The starting design is a 71-residue minibinder set against excinuclease ABC subunit B from Alphaproteobacteria, possibly a single domain of that protein.

Target sequence: MRFLIALTALATPVHAWDFSPTPICTLSHAEATADIAVTYDHATRLYAIAITSEDGWPSAPAFSMRFDGGQPNTISTTRHQTSGQTLTVTDTGFGNVLDGLAFNTTATAFTQTAAVTVSLAGAAAEVEKFRACATAPTA

Starting binder: QPSFNEPPGDVFKLIITHILEEQLELKKQGASKEELQAFYDEALKVFSKFYGVKNEEADERIEKLKKIAEQ

A model of the two together, with the target as the first chain:
């Protein structure tokens, strides 16, 4: 009796989003070919997103994120930096990034030369925890 | 407080300028007409795919900007 109905039917992995309040507020997700992390550091008061792609991030003039499956939106920046396989954006506010992650089923991070698509299944609850961490008093 | 605040029109101009600058650099390096066309066709496909613009519309936008740049 090793494969009960509950075991067999729902073993498909939902790539869960995770939240950790330490050492800094961290929202993270990993898939086979890509990792994504969103952080907020109370000491610097800065948000960051870091997206690591197995295929890398060649230099590009703009970076965009497209959110689909709920409240679709495409948002763009020129303030991204690339280092090998990791693309990073740092800023003082991430409201549109967090809304995109919370209210959609897929996110695609892309430039003209590279793209990463991740599932947002389970992301909304973890985004809520992240927002609470980022706005919490530090004292 | 949104961080990703570049307007779509500014992004299109940046990407198209980059495409044209890269094509010019390839020409300086001795790329053939066929290699230059292959680069442009690939860049147009990527631009259309990720920005949801049909190939014909993307081609028209790029040609319009090329014409303005030639003035």
């Amino acid at each position: 009796m090793r494969f009960l109905i509950a075991l067999t039917a729902l073993a498909t992995p939902v790539h869960a989003w995770d939240f950790s309040p330490t050492p800094i507020c961290t929202l993270s997700h990993a898939e086979a070919t890509a990792d994504i992390a969103v952080t907020y550091d109370h000491a610097t008061r800065l948000y960051a997103i870091a997206i690591t792609s197995e295929d890398g991030w060649p230099s590009a003039p703009a970076f965009s994120m497209r959110f689909d499956g709920g409240q679709p939106n495409t948002i763009s920046t020129t303030r991204h930096q690339t280092s090998g396989q990791t693309l990073t954006v740092t800023d003082t506010g991430f409201g549109n990034v967090l809304d995109g992650l919370a209210f959609n089923t897929t996110a695609t991070a892309f430039t003209q030369t590279a793209a990463v698509t991740v599932s947002l299944a389970g992301a909304a609850a973890e985004v809520e925890k992240f927002r609470a961490c980022a706005t919490a008093p530090t004292a | 407080q949104p961080s990703f605040n570049e307007p779509p029109g500014d992004v299109f101009k940046l990407i198209i300028t980059h495409i044209l600058e890269e094509q010019l650099e390839l020409k300086k390096q001795g790329a053939s007409k066929e290699e230059l066309q292959a680069f442009y066709d690939e860049a147009l496909k990527v631009f259309s795919k990720f920005y949801g613009v049909k190939n014909e519309e993307a081609d028209e936008r790029i040609e319009k900007l090329k014409k303005i740049a030639e003035q």

The binder's N-terminal loop runs along a target strand, with Asn5 and Glu6 forming backbone hydrogen bonds to target Ser76, and Phe4 lying among target Phe63, Met65, Ile75, Val89 and Val97. From the first helix, His18 reaches target Pro61 and Gln112, while the second helix faces target Phe110, Gln112 and Ala115. All structures and changes in binding described here are computed, not measured. Residues belong to the binder unless marked as the target's, and each mutant is built from and compared with the incumbent, the best design so far.

The first mutant combines Pro2 to Gln with Tyr51 to Leu, at loop positions that graze target Gly93 and rest against target Phe110, respectively. Computed binding holds about level, and the starting design stays. Gln2 reaches target Asn96, while Leu51 has no lasting contact, so a gain may offset a loss.

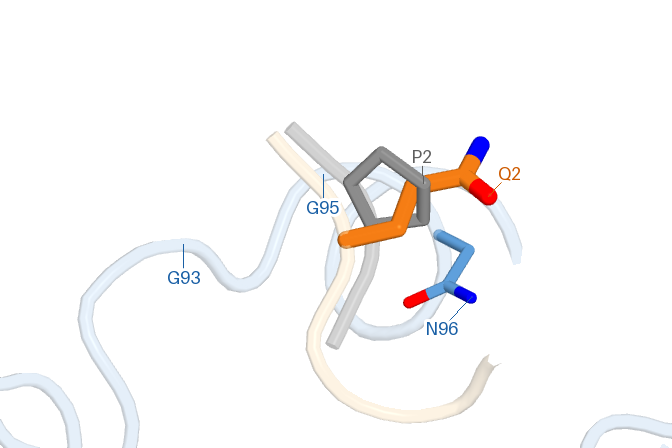
Pro2 to Gln near target Gly93, Gly95 and Asn96, with the old side chain gray, the new one orange and target residues blue. Throughout, dashed lines are the polar contacts of just the one model drawn; only those that persist from model to model count as bonds in the text.

Asn5 to Ser alters a loop residue whose backbone pairs with target Ser76. Computed binding goes down sharply, and the binder can no longer be placed reliably. Serine could make the same backbone bond, so the contacts do not explain this; perhaps asparagine helps shape the loop.

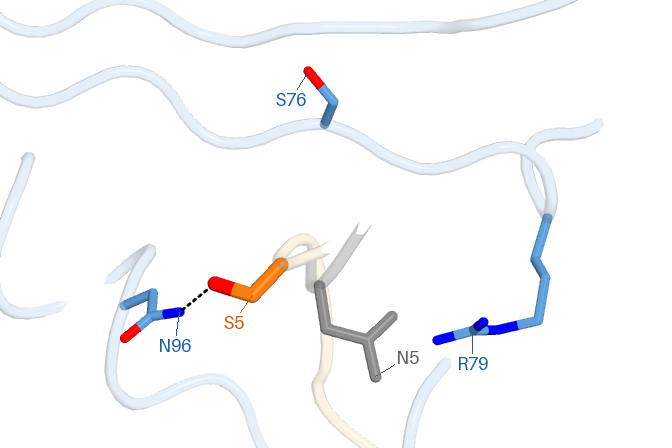
Asn5 to Ser beside target Ser76, Arg79 and Asn96.

Phe50 to Tyr adds a hydroxyl to a second-helix ring touching target Phe110 and Ala115. There is little change in computed binding, and Phe50 stays. Tyrosine keeps both contacts and adds target Thr108, suggesting that either ring serves.

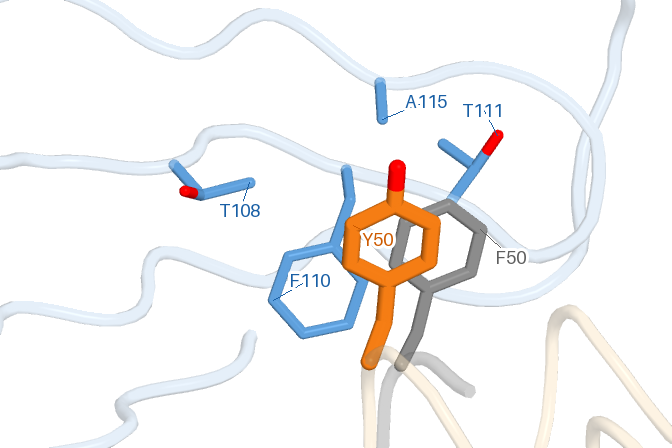
Phe50 to Tyr with target Thr108, Phe110 and Ala115.

Lys49 to Leu changes a second-helix residue that only brushes target Arg66. Computed binding goes up, making this the incumbent. Leu49 lies against target Arg66, Thr108 and Phe110, and its backbone bonds to target Thr74. Leucine probably covers this patch better while removing a positive charge beside the arginine.

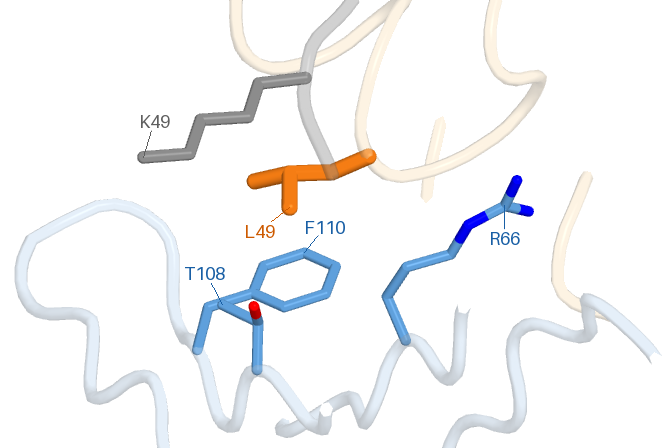
Lys49 to Leu near target Arg66, Thr108 and Phe110, with the old binder overlaid on the new pose.

Next come Phe4 to His, in the target's hydrophobic pocket, and Phe50 to Tyr, where the ring now touches target Thr74 and Phe110. Computed binding drops steeply, leaving no dependable pose. Since Tyr50 alone is tolerated in the starting design, suspicion falls on the polar histidine in nonpolar surroundings.

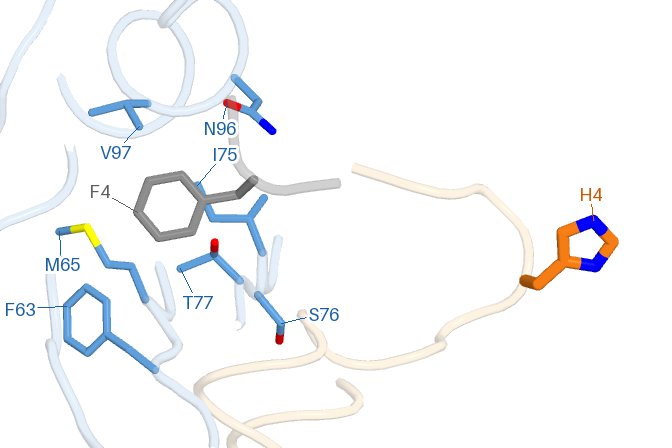
Phe4 to His, overlaid on the earlier pose, among target Phe63, Met65, Ile75 and Val97.

Phe4 to Gln changes the same pocket residue, together with His18 to Thr, which replaces a hydrogen-bond partner of target Gln112. Computed binding goes far down, and the placement is uncertain. Burying an amide may be costly, but the two effects cannot be separated.

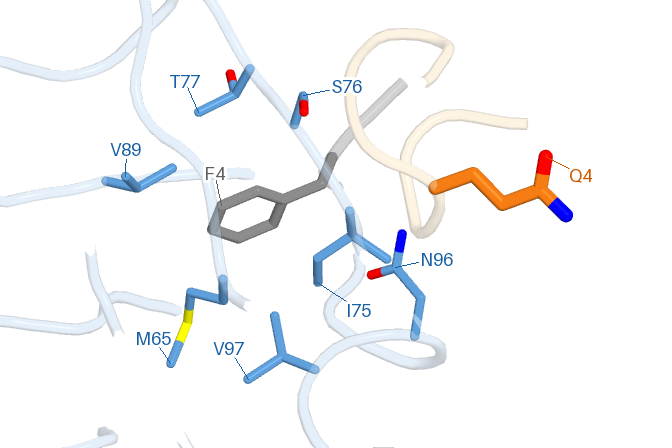
Phe4 to Gln, overlaid on the earlier pose, among target Met65, Ile75, Val89 and Val97.

Ile15 to Thr and Glu42 to Met alter the first and second helices. Ile15 touches target Gln112, whereas Glu42 has no consistent partner. Computed binding rises, and both mutations are carried forward. Thr15 hydrogen-bonds to target Gln112 as His18 gives up its own bond, and Met42 rests on target Thr113 and Ala114. The polar pairing, the added packing or both could be responsible.

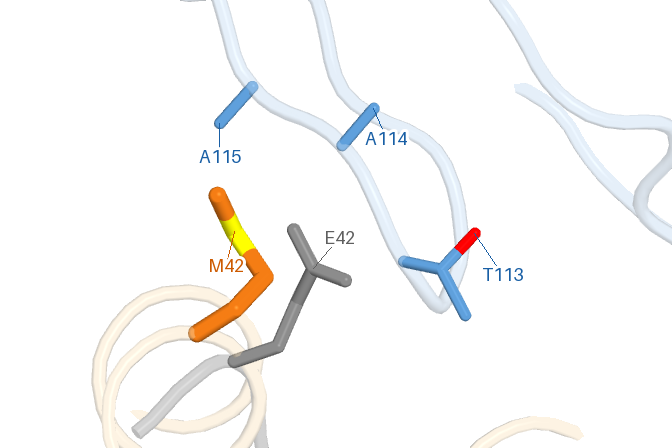
Glu42 to Met near target Thr113, Ala114 and Ala115, with the old binder overlaid on the new pose.

Glu6 to Phe is paired with Lys45 to Met. The loop glutamate lies along target Ser76, Thr77 and Thr78, and the second-helix lysine touches target Ala115. A large fall in computed binding follows, with no trustworthy pose. A bulky ring may suit that polar stretch poorly, though neither mutation is isolated.

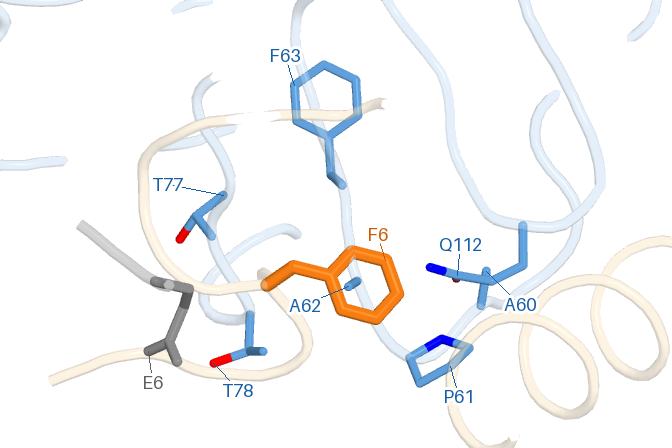
Glu6 to Phe, overlaid on the earlier pose, near target Pro61, Phe63, Thr77 and Thr78.

Phe4 to Leu puts a smaller hydrophobic side chain in place of the ring touching target Phe63, Met65 and their neighbors. Computed binding goes down heavily, and no clear pose emerges. Being nonpolar is apparently not enough here.

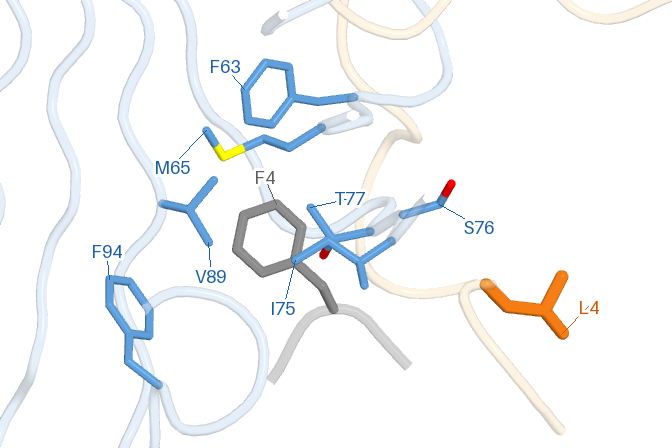
Phe4 to Leu, overlaid on the earlier pose, among target Phe63, Met65, Val89 and Phe94.

Phe4 to Ile offers that pocket a beta-branched side chain. Again computed binding falls a long way, without a settled pose. The pocket likely needs the size and flat shape of phenylalanine.

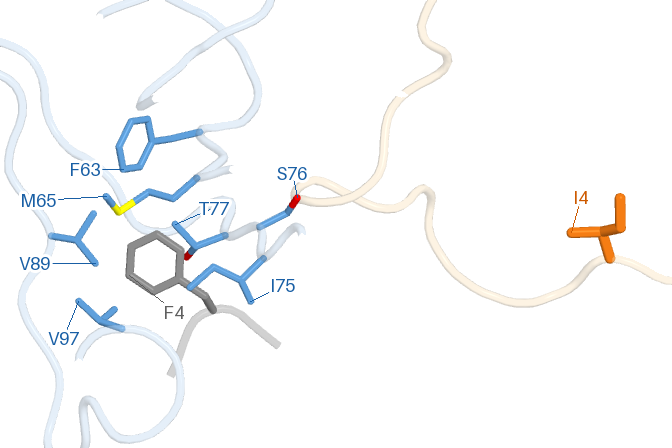
Phe4 to Ile, overlaid on the earlier pose, among target Phe63, Met65, Ile75 and Val97.

Ser3 to Gly trims a loop residue that, in the incumbent, hydrogen-bonds to target Asp91, touches target Phe94 and bonds through its backbone to target Gly93 and Asn96. Computed binding goes up markedly, and Gly3 is kept. Its backbone bonds to target Arg79 and Gly93, while Phe4 regains a backbone bond to target Asn96. Glycine's conformational freedom may let the loop settle more favorably.

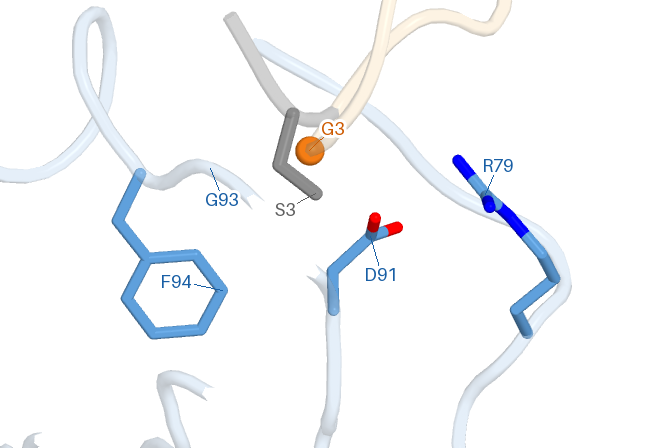
Ser3 to Gly with target Arg79, Asp91, Gly93 and Phe94.

Tyr51 to Gly removes a ring just past the second helix, now lying against target Arg66, Pro72 and Asn73. The result is a steep drop in computed binding. Gly51 makes only a backbone bond to target Arg66, and Met42 loses target Thr113 and Ala114. Given the earlier tolerance of leucine, this position may need bulk or backbone restraint more than tyrosine itself.

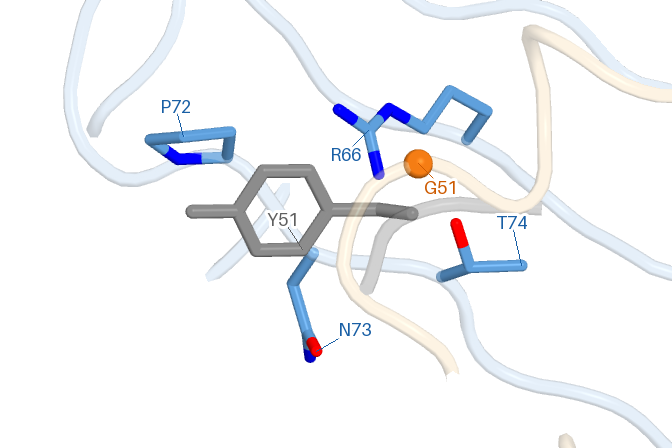
Tyr51 to Gly with target Arg66, Pro72, Asn73 and Thr74.

Phe39 to Lys places a charge on the second helix, where the ring just grazes target Thr113. Computed binding goes down greatly. Lys39 is equally peripheral, but Gly3 and Asn5 lose hydrogen bonds to target Arg79, and Thr15 loses its bond to target Gln112. The effect seems indirect, since the local contacts do not explain it.

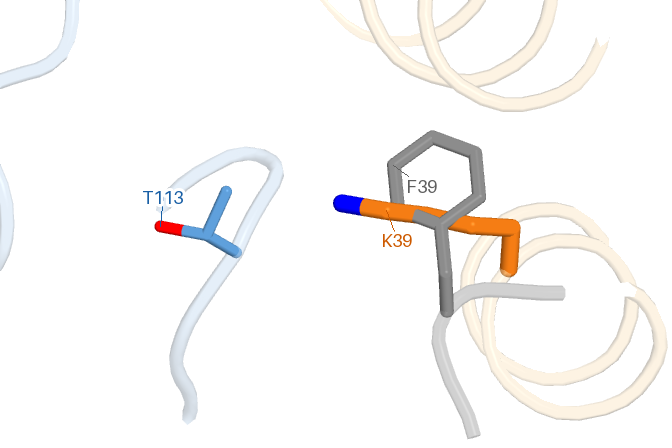
Phe39 to Lys beside target Thr113.

Asn5 to Glu comes with Phe50 to Gln. Asn5 bonds to target Ser76 and Arg79, and Phe50 leans on target Phe110. Computed binding plunges, and the pose is unresolved. A disturbed loop and lost aromatic packing are both plausible causes.

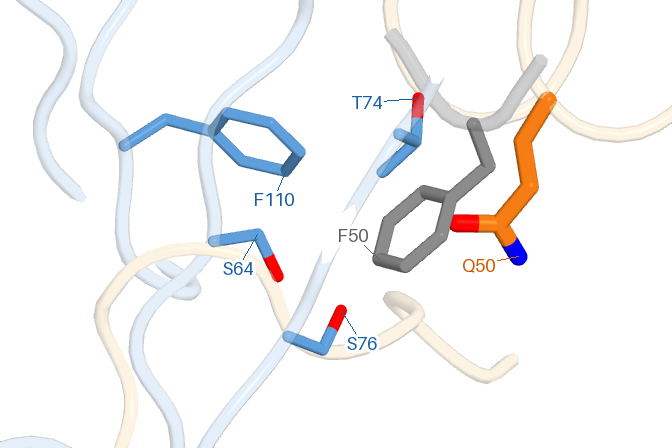
Phe50 to Gln, overlaid on the earlier pose, near target Ser64, Thr74, Ser76 and Phe110.

Lys45 to Arg and Leu49 to Lys change the second helix where it meets target Ala115 and the patch of target Arg66, Thr108 and Phe110. Computed binding goes down substantially. Arg45 finds no stable partner, and Lys49 retains only a backbone bond to target Arg66. This fits leucine's earlier advantage, although Arg45 may contribute.

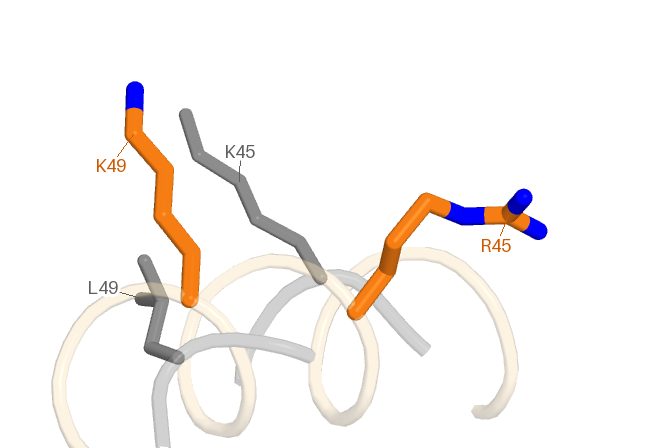
Leu49 to Lys and Lys45 to Arg, with the old binder overlaid on the new pose.

Phe47 to Lys replaces a second-helix residue with no sustained target contact. Computed binding is essentially unchanged, so the incumbent stands. Lys47 also stays clear of the target, and the contacts gained and lost elsewhere, mostly around target Gln112, may balance.

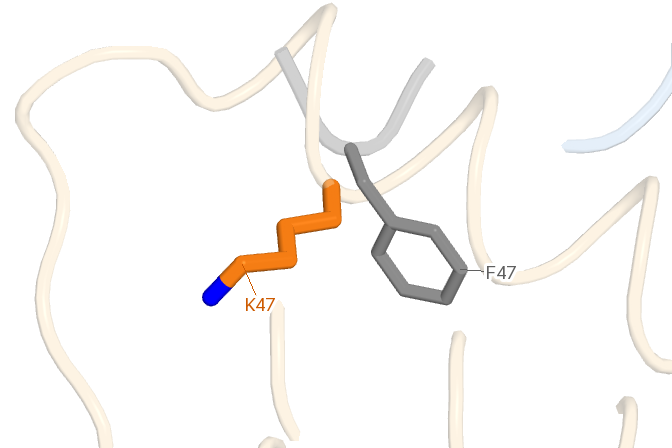
Phe47 to Lys, with no target residue near enough to draw.

Thr15 to Ile and Met42 to Glu restore the starting residues at positions now engaging target Gln112 and target Thr113 and Ala114, respectively. Down goes computed binding, by a wide margin. Ile15 touches target Gln112 without a hydrogen bond, and Glu42 merely skims it. This supports the Thr15 and Met42 pair without showing which matters more.

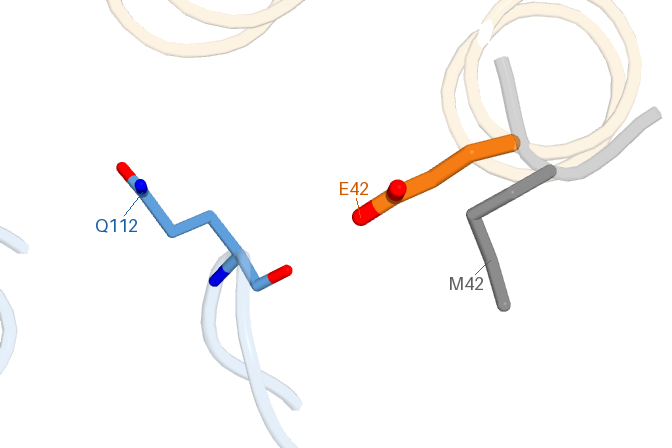
Met42 to Glu near target Gln112, with the old binder overlaid on the new pose.

Phe4 to Asp swaps the pocket ring, which now also reaches target Ile49, for a short acid. Computed binding falls sharply, with no reliable placement. Aspartate would probably leave the pocket underfilled while burying a charge.

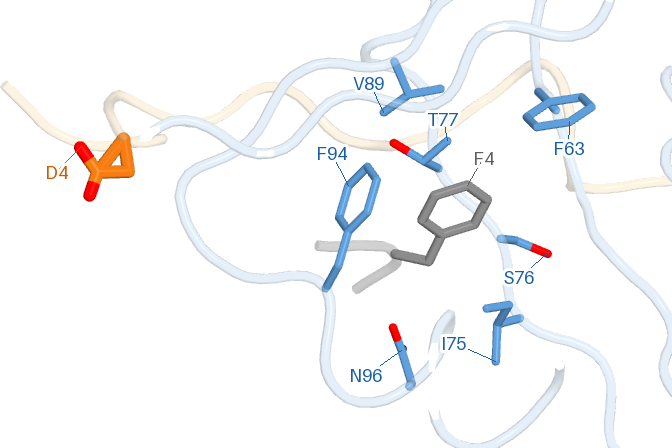
Phe4 to Asp, overlaid on the earlier pose, among target Phe63, Ile75, Val89 and Phe94.

Phe39 to Lys and Phe47 to Lys are now combined, replacing one ring that grazes target Thr113 and another with no regular target partner. Computed binding goes up, and this mutant becomes the incumbent. Neither lysine gains a contact. Elsewhere Pro2 meets target Thr92, Glu6 bonds to target Thr78 and Ile19 touches target Gln112, while Thr15 loses its hydrogen bond and Met42 leaves target Ala114. Several of these shifts also occur with Lys39 alone, so the contacts do not explain why the pair helps.

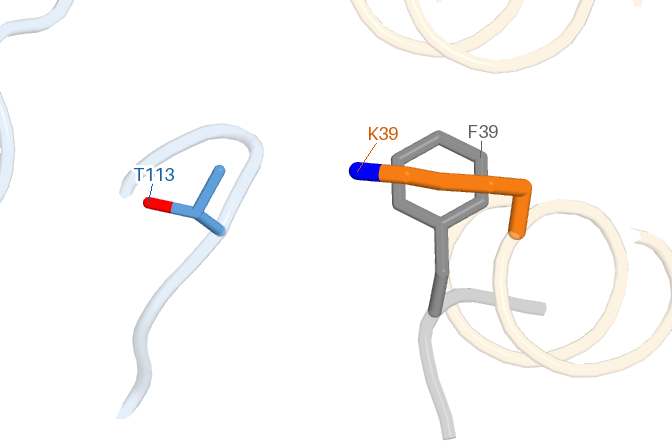
Phe39 to Lys in the double mutant, beside target Thr113.

This last incumbent is the best design overall, with computed binding far above the start and a confidently predicted interface. It carries Ser3 to Gly, Ile15 to Thr, Phe39 to Lys, Glu42 to Met, Phe47 to Lys and Lys49 to Leu.

Final binder: QPGFNEPPGDVFKLTITHILEEQLELKKQGASKEELQAKYDMALKVKSLFYGVKNEEADERIEKLKKIAEQ

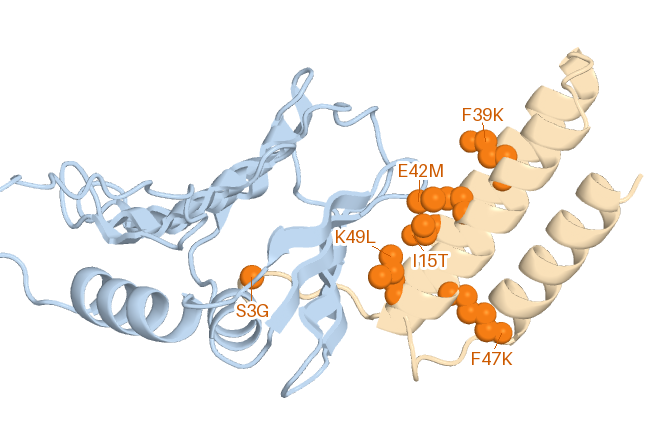
The whole final complex, with the target pale blue, the binder pale orange and side chains that differ from the start as orange spheres.

Against this target, the predictions favor a binder that anchors Phe4 in the hydrophobic pocket, with glycine at position 3 and the backbones of Asn5 and Glu6 paired to target Ser76. On the helices, they favor leucine at 49 and an aromatic ring at 50 against target Phe110, along with the combination of a small polar Thr15 and a nonpolar Met42 near target Gln112 and Thr113. Lysines at 39 and 47 are favored only together. The predictions argue against aliphatic, polar or charged replacements for Phe4, serine at 5, lysine at 49, glycine at 51, and lysine at 39 on its own.